A binder for this site on a PilZ domain-containing protein from Nitrospirota has to cover exposed nonpolar side chains while accommodating the charged and polar groups around them.

Target sequence: MEQEQRQNQRFPVRFRSSFTSLNIVGGDGALVDLSLRGCRIDSAVEVRPGTSLELRIQVSEDEPPLRAQEAVVRWSRPRQFGLEFVTLAPEEWARLQHTVTQLELHPYQRVAADGDSQAA

Starting minibinder, 66 residues: SREELRAIARSLEEISRTHPLSFISKQIFPQVQDAIERGNVKKALKYFGVFLFFVKQDEIRRLLNQ

Co-folded model of the target and the binder:
Amino acid sequence: MEQEQRQNQRFPVRFRSSFTSLNIVGGDGALVDLSLRGCRIDSAVEVRPGTSLELRIQVSEDEPPLRAQEAVVRWSRPRQFGLEFVTLAPEEWARLQHTVTQLELHPYQRVAADGDSQAA
Amino acid sequence: SREELRAIARSLEEISRTHPLSFISKQIFPQVQDAIERGNVKKALKYFGVFLFFVKQDEIRRLLNQ
């Protein structure tokens, strides 16, 4: 129904990001899509499915990065992996919802050849 | 104050029984409960405010669809 469609709807994006884990130095990458439940990230850093990461997403140059205290790697392939959001503070959930709503109202234009949102 | 925490807890429970919660409201609900359990009045009020914001959004959306 509409609730399930909304939480699973993915929007093409191009946001810079950084991520860390408890036991390693962090890495960086670029989000290529975003939903209320997760994101895909292009990165040269290899991660394994099941790894828990802290994620910071630069949604706007004018605001602090959007922070997920915990996101879990659900799948990984060369130069790309998928994250599911597990823990966000309520104010970060609000920021995420606002971001997704803006993307729905003003879809990202593929100026920088950010292409395929079919994989997840 | 403990009175504020109890008021928030009662309101949280009543709203969850009388309003369908969207995905985001469902994620925030246990965080409000945790702030109440820990006795953190400031956090409980802050998080409850965010919870109410989304419940109100959901209610408005529902009314506009009728």

All structures and binding outcomes here are computed, and none has been checked by experiment. The starting design lays its second and third helices against target P90, W93, A94 and Q97. Each mutant is built from and compared with the reference, the best design so far. Substituted positions always belong to the binder.

The first mutant changes F to R at position 23, Q to M at 27, K to R at 46 and Y to R at 47. F23 lies against target Q7, L36, R37 and W93, Q27 meets target W93, K46 pairs with target E91, and Y47 covers target P90. The predicted direction for binding is downward. No reliable pose emerges, perhaps because two aromatic contacts give way to charges.

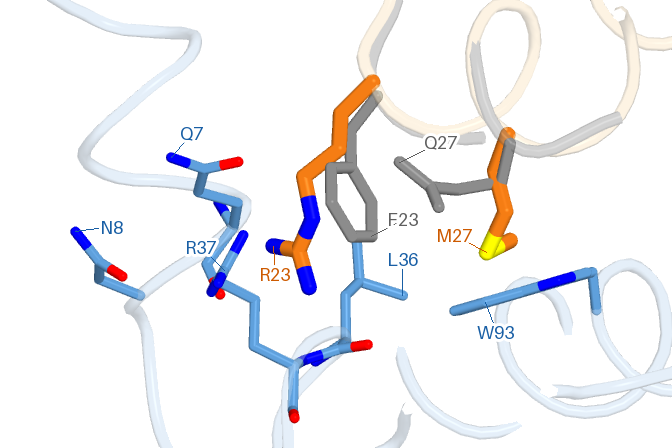
F to R at 23 and Q to M at 27 are overlaid on the reference pose, with old side chains gray, new ones orange, and target Q7, L36, R37 and W93 blue. In every panel, a dashed line is a polar contact in that particular model; the discussion ignores those that don't recur across predictions.

Next come F to S at position 23, I to N at 24, K to R at 46 and F to E at 54. I24 touches target W93 and Q97, and F54 touches target A94 and Q97. For this mutant, predicted binding deteriorates. Its placement is uncertain, plausibly because three hydrophobic side chains turn polar.

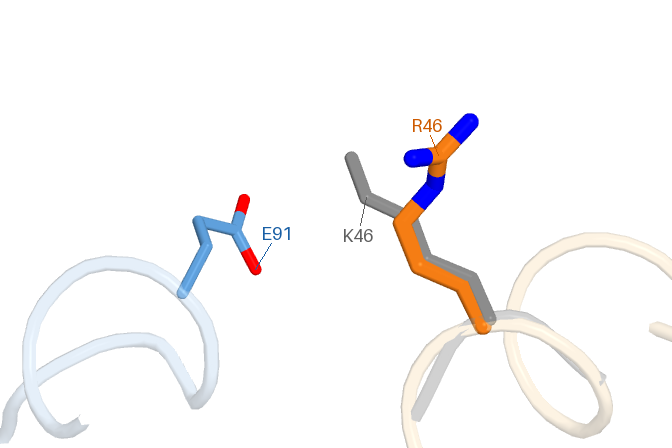
K to R at 46 is overlaid beside target E91.

Another mutant combines F to Y at position 23, K to G at 46, Y to E at 47 and F to I at 54, where the original contacts include target W93, E91, P90 and A94, respectively. Following these substitutions, the complex shows impaired binding in the model. The pose is unresolved, and no single substitution can be blamed.

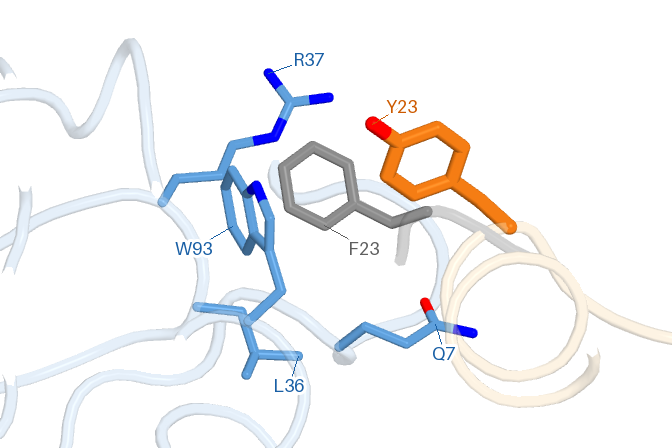
F to Y at 23 appears with target Q7, L36, R37 and W93.

I to Y at position 24 and F to N at 54 alter two neighbours of target Q97, while V to A at 41 and Q to R at 57 alter residues without steady target contacts. Swapped into the reference, the set impairs predicted binding. No dependable pose results, possibly reflecting crowding at 24 or lost nonpolar surface at 54.

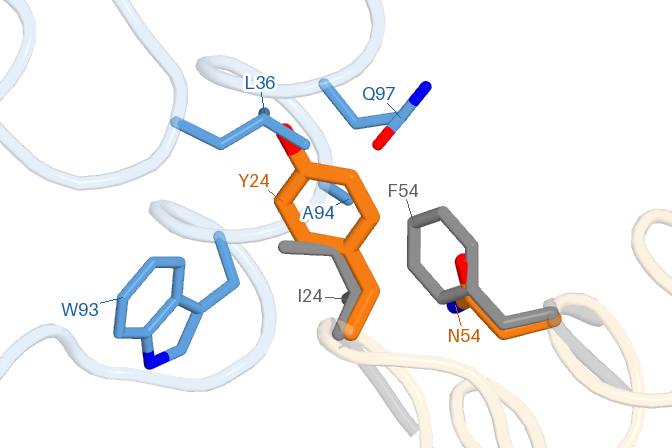
I to Y at 24 and F to N at 54 are overlaid near target W93, A94 and Q97.

F to K at position 23 and K to Y at 46 come with I to F at 28 and V to L at 50, two positions resting on target P90. Together they weaken predicted binding. The model cannot settle the binder, and a charge beside target W93 or the missing salt bridge may contribute.

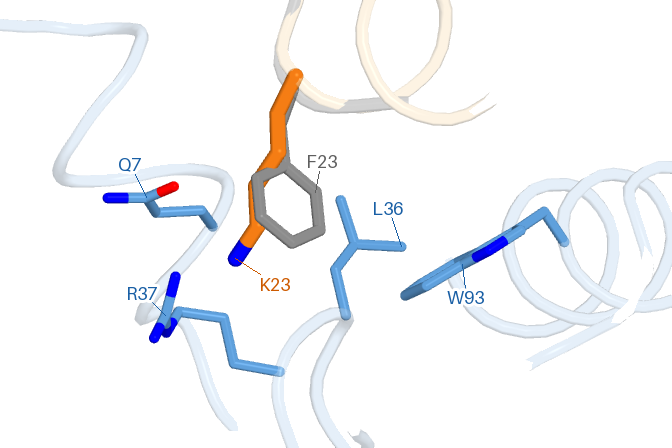
F to K at 23 is overlaid near target Q7, L36, R37 and W93.

Q to R at position 27 changes only a residue lying against target W93. As I read the prediction, it is a non-event for binding. R27 keeps that contact and forms a salt bridge with target E84, but binder F23 loses target Q7 and L36, which may offset the benefit.

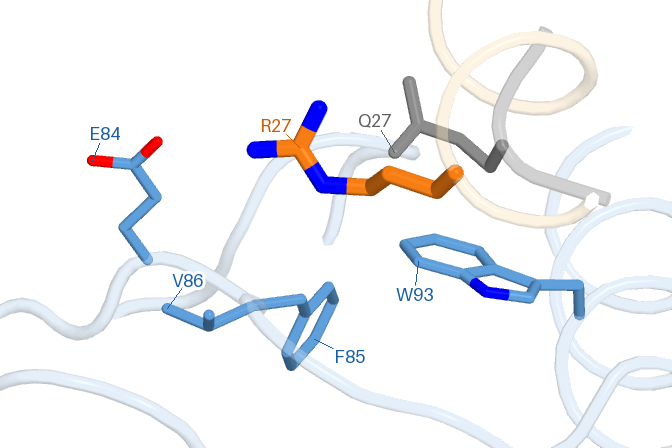
Q to R at 27 appears with target E84, F85, V86 and W93.

R to Y at position 61 replaces a positive charge close to target R6. Predicted binding moves in neither direction, so the starting design remains the reference. Y61 rests against target Q3 and R6, while binder F23 loses target L36. The original repulsion may cost little.

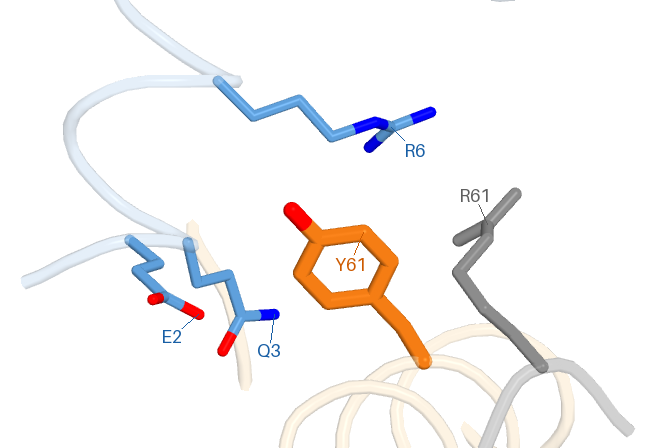
R to Y at 61 appears with target E2, Q3 and R6.

V to F at position 50 enlarges a side chain touching target P90. For this mutant, predicted binding improves greatly, and it becomes the reference. F50 reaches both P90 and E91 of the target, so the ring probably covers surface that valine is too short to reach.

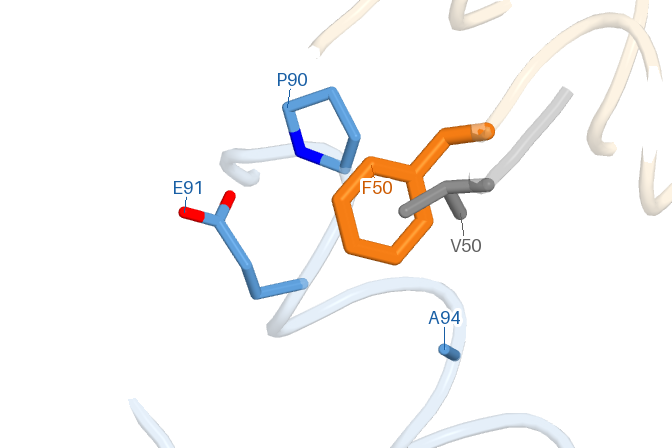
V to F at 50 appears with target P90, E91 and A94.

On that background come F to L at position 23, Q to E at 27, Q to M at 31 and F to Y at 50. Q31 touches target P90 and hydrogen-bonds to the backbone of target L88. Following these substitutions, modelled binding is severely impaired. No trustworthy pose remains, and methionine's inability to replace that hydrogen bond is one possible cause.

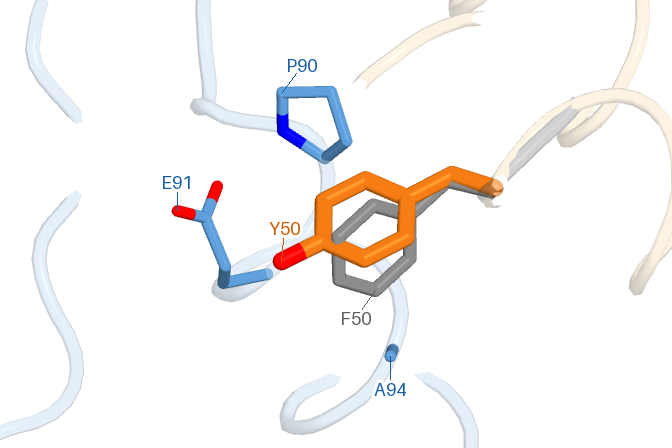
F to Y at 50 is overlaid near target P90, E91 and A94.

The next mutant carries F to M at position 23, Q to F at 31, F to H at 50 and R to N at 61. The first three contact target W93, L88 and P90, respectively, while R61 only grazes target Q97. Placed in the reference, they sharply impair predicted binding. The pose is uncertain, perhaps because ring packing and a backbone hydrogen bond are disturbed together.

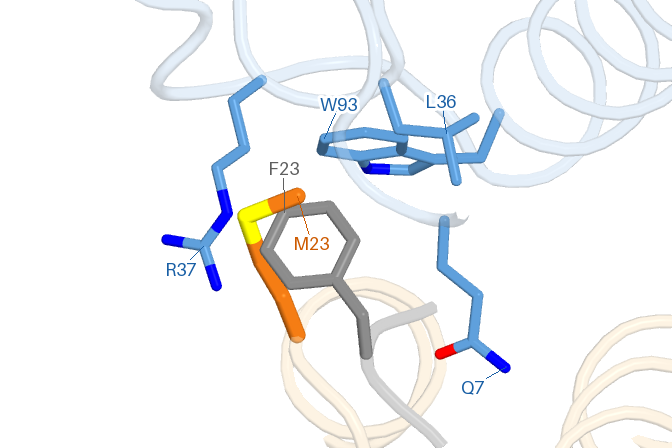
F to M at 23 appears with target Q7, L36, R37 and W93.

Q to K at position 57 replaces an amide that, in this reference, hydrogen-bonds to target Q97. The substitution weakens predicted binding. K57 retains a hydrogen bond and also packs against that residue, so the contacts do not explain the decline.

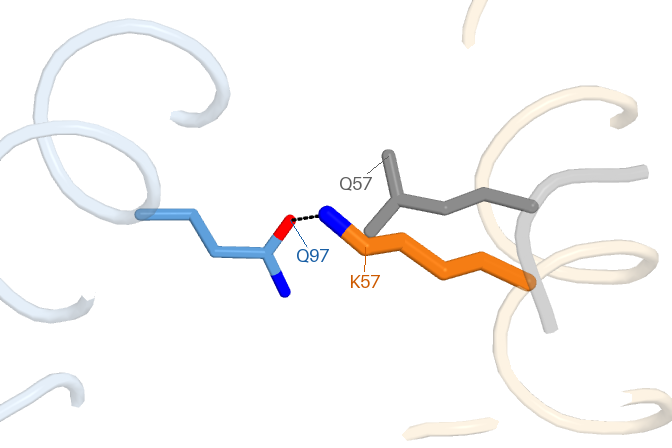
Q to K at 57 appears with target Q97.

F to Y at position 23 and Q to R at 27, both beside target W93, join P to I at 30, which has no steady target contact, and R to Y at 61, near target Q97. The way I see it, the combination is a large predicted gain for binding. All four substitutions join F50 in the new reference.

Y23 packs against target R37, E84 and W93 and hydrogen-bonds to target E84 and the F85 backbone, with a further backbone hydrogen bond involving target Q7. R27 lies along target V86 and W93 and bonds to the V86 backbone. Y61 meets target R6, while I30 makes no lasting contact. Binder I28, Q31 and F54 now also engage target W93, although Q31 loses target P90 and Q57 loses its bond to target Q97.

Bonds to the target's strand may seat the binder more closely around the tryptophan. Credit remains shared: the substitutions at 27 and 61 are each neutral in the starting design, and Y23 also occurs in an earlier mutant predicted to bind less well.

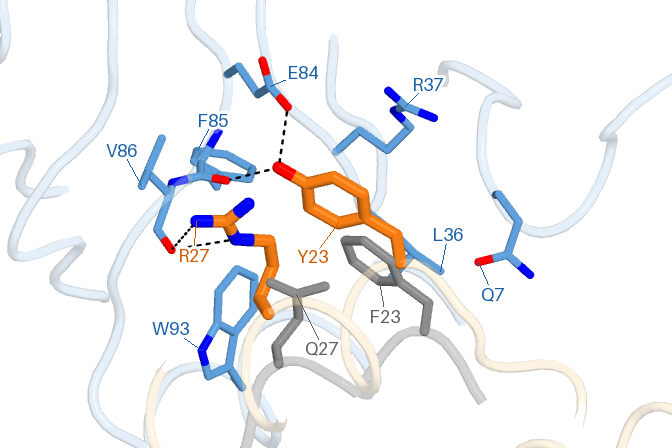
F to Y at 23 and Q to R at 27 appear with target Q7, R37, E84, F85, V86 and W93.

S to T at position 22, I to W at 28, K to Y at 46 and F to D at 50 follow. S22 skims target Q7, and the others cover target P90, E91 and W93 between them. Predicted binding heads steeply downward. The placement is unreliable, but W28 may be too bulky, and D50 may repel target E91 just as its lysine partner disappears.

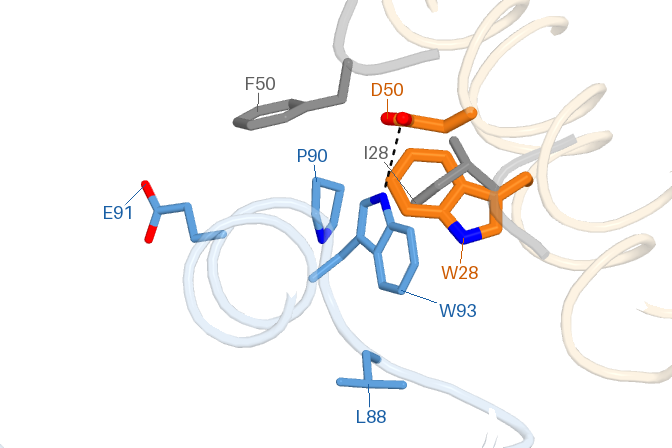
I to W at 28 and F to D at 50 appear with target L88, P90, E91 and W93.

Y to E at position 47, F to H at 50, F to W at 54 and Y to E at 61 replace rings whose contacts include target P90, E91, W93 and R6, respectively. For this mutant, binding is expected to deteriorate greatly. No clear pose is found, possibly because the nonpolar cover over target P90 turns polar.

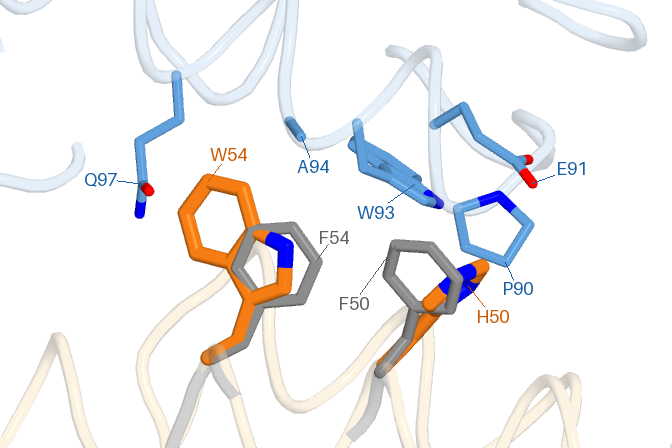
F to W at 54 and F to H at 50 are overlaid near target P90, E91, W93, A94 and Q97.

R to G at position 27 removes the side chain spanning target V86 and W93. Following this substitution, the complex shows much poorer predicted binding. G27 only brushes target W93 and loses the V86 backbone bond, though binder Q57 regains its bond to target Q97. Lost contacts and glycine's low helix propensity probably both matter.

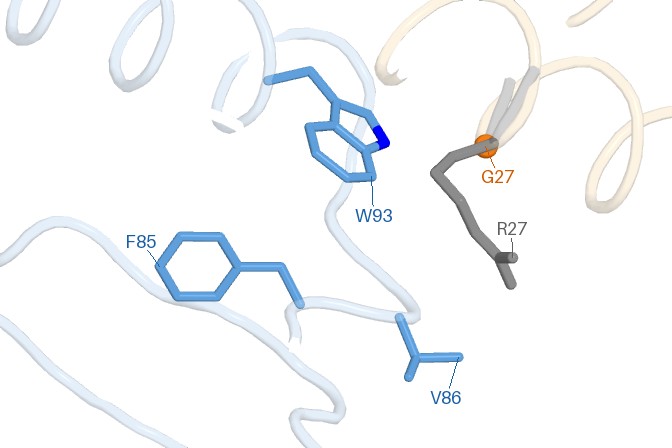
R to G at 27 appears with target F85, V86 and W93.

I to Q at position 28 alters a residue nestled against target P90 and W93. Swapped into the reference, it greatly impairs predicted binding. The model finds no convincing pose, suggesting that this nonpolar spot tolerates an amide poorly.

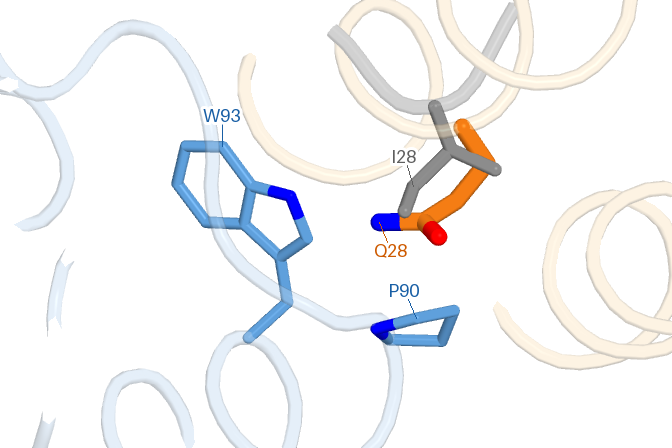
I to Q at 28 is overlaid near target P90 and W93.

R to L at position 27 puts a branched hydrocarbon where arginine meets target V86 and W93. It weakens predicted binding greatly, leaving the pose undetermined. Leucine favors helices and offers nonpolar surface, so arginine's reach and hydrogen bonding are probably what is missing.

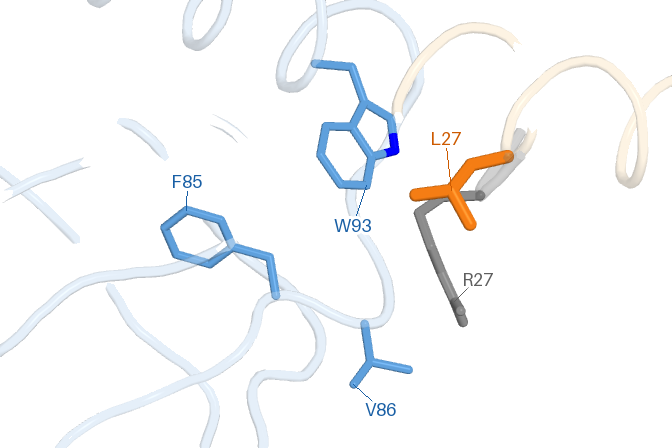
R to L at 27 appears with target F85, V86 and W93.

The best design overall carries F to Y at position 23, Q to R at 27, P to I at 30, V to F at 50 and R to Y at 61. Its interface is confidently modelled, and its predicted binding is far better than the starting design's.

Final sequence: SREELRAIARSLEEISRTHPLSYISKRIFIQVQDAIERGNVKKALKYFGFFLFFVKQDEIYRLLNQ

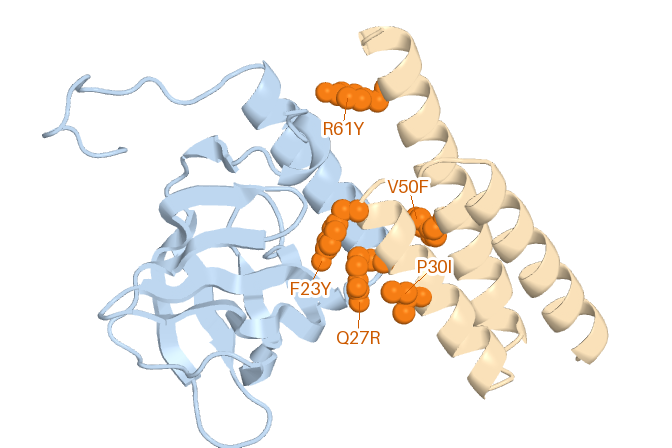
The final complex shows the target in pale blue and the binder in pale orange, with side chains that differ from the start as orange spheres.

The predictions favor nonpolar cover over target P90 and W93, bordered by hydrogen bonds to the target's backbone. Single substitutions give the firmest support, pointing to phenylalanine at binder position 50, a hydrophobic residue such as isoleucine at 28 and, in the final setting, arginine at 27 reaching target V86.

Support for the other binder positions comes from contacts and combined substitutions. These suggest a hydrogen-bonding ring at 23, an amide at 31 for the target L88 backbone, nonpolar bulk at 24, 47 and 54, and lysine at 46 opposite target E91. The predictions disfavor glycine or leucine at 27, glutamine at 28, lysine at 57, and combinations that trade the central aromatic rings for charged or small polar side chains.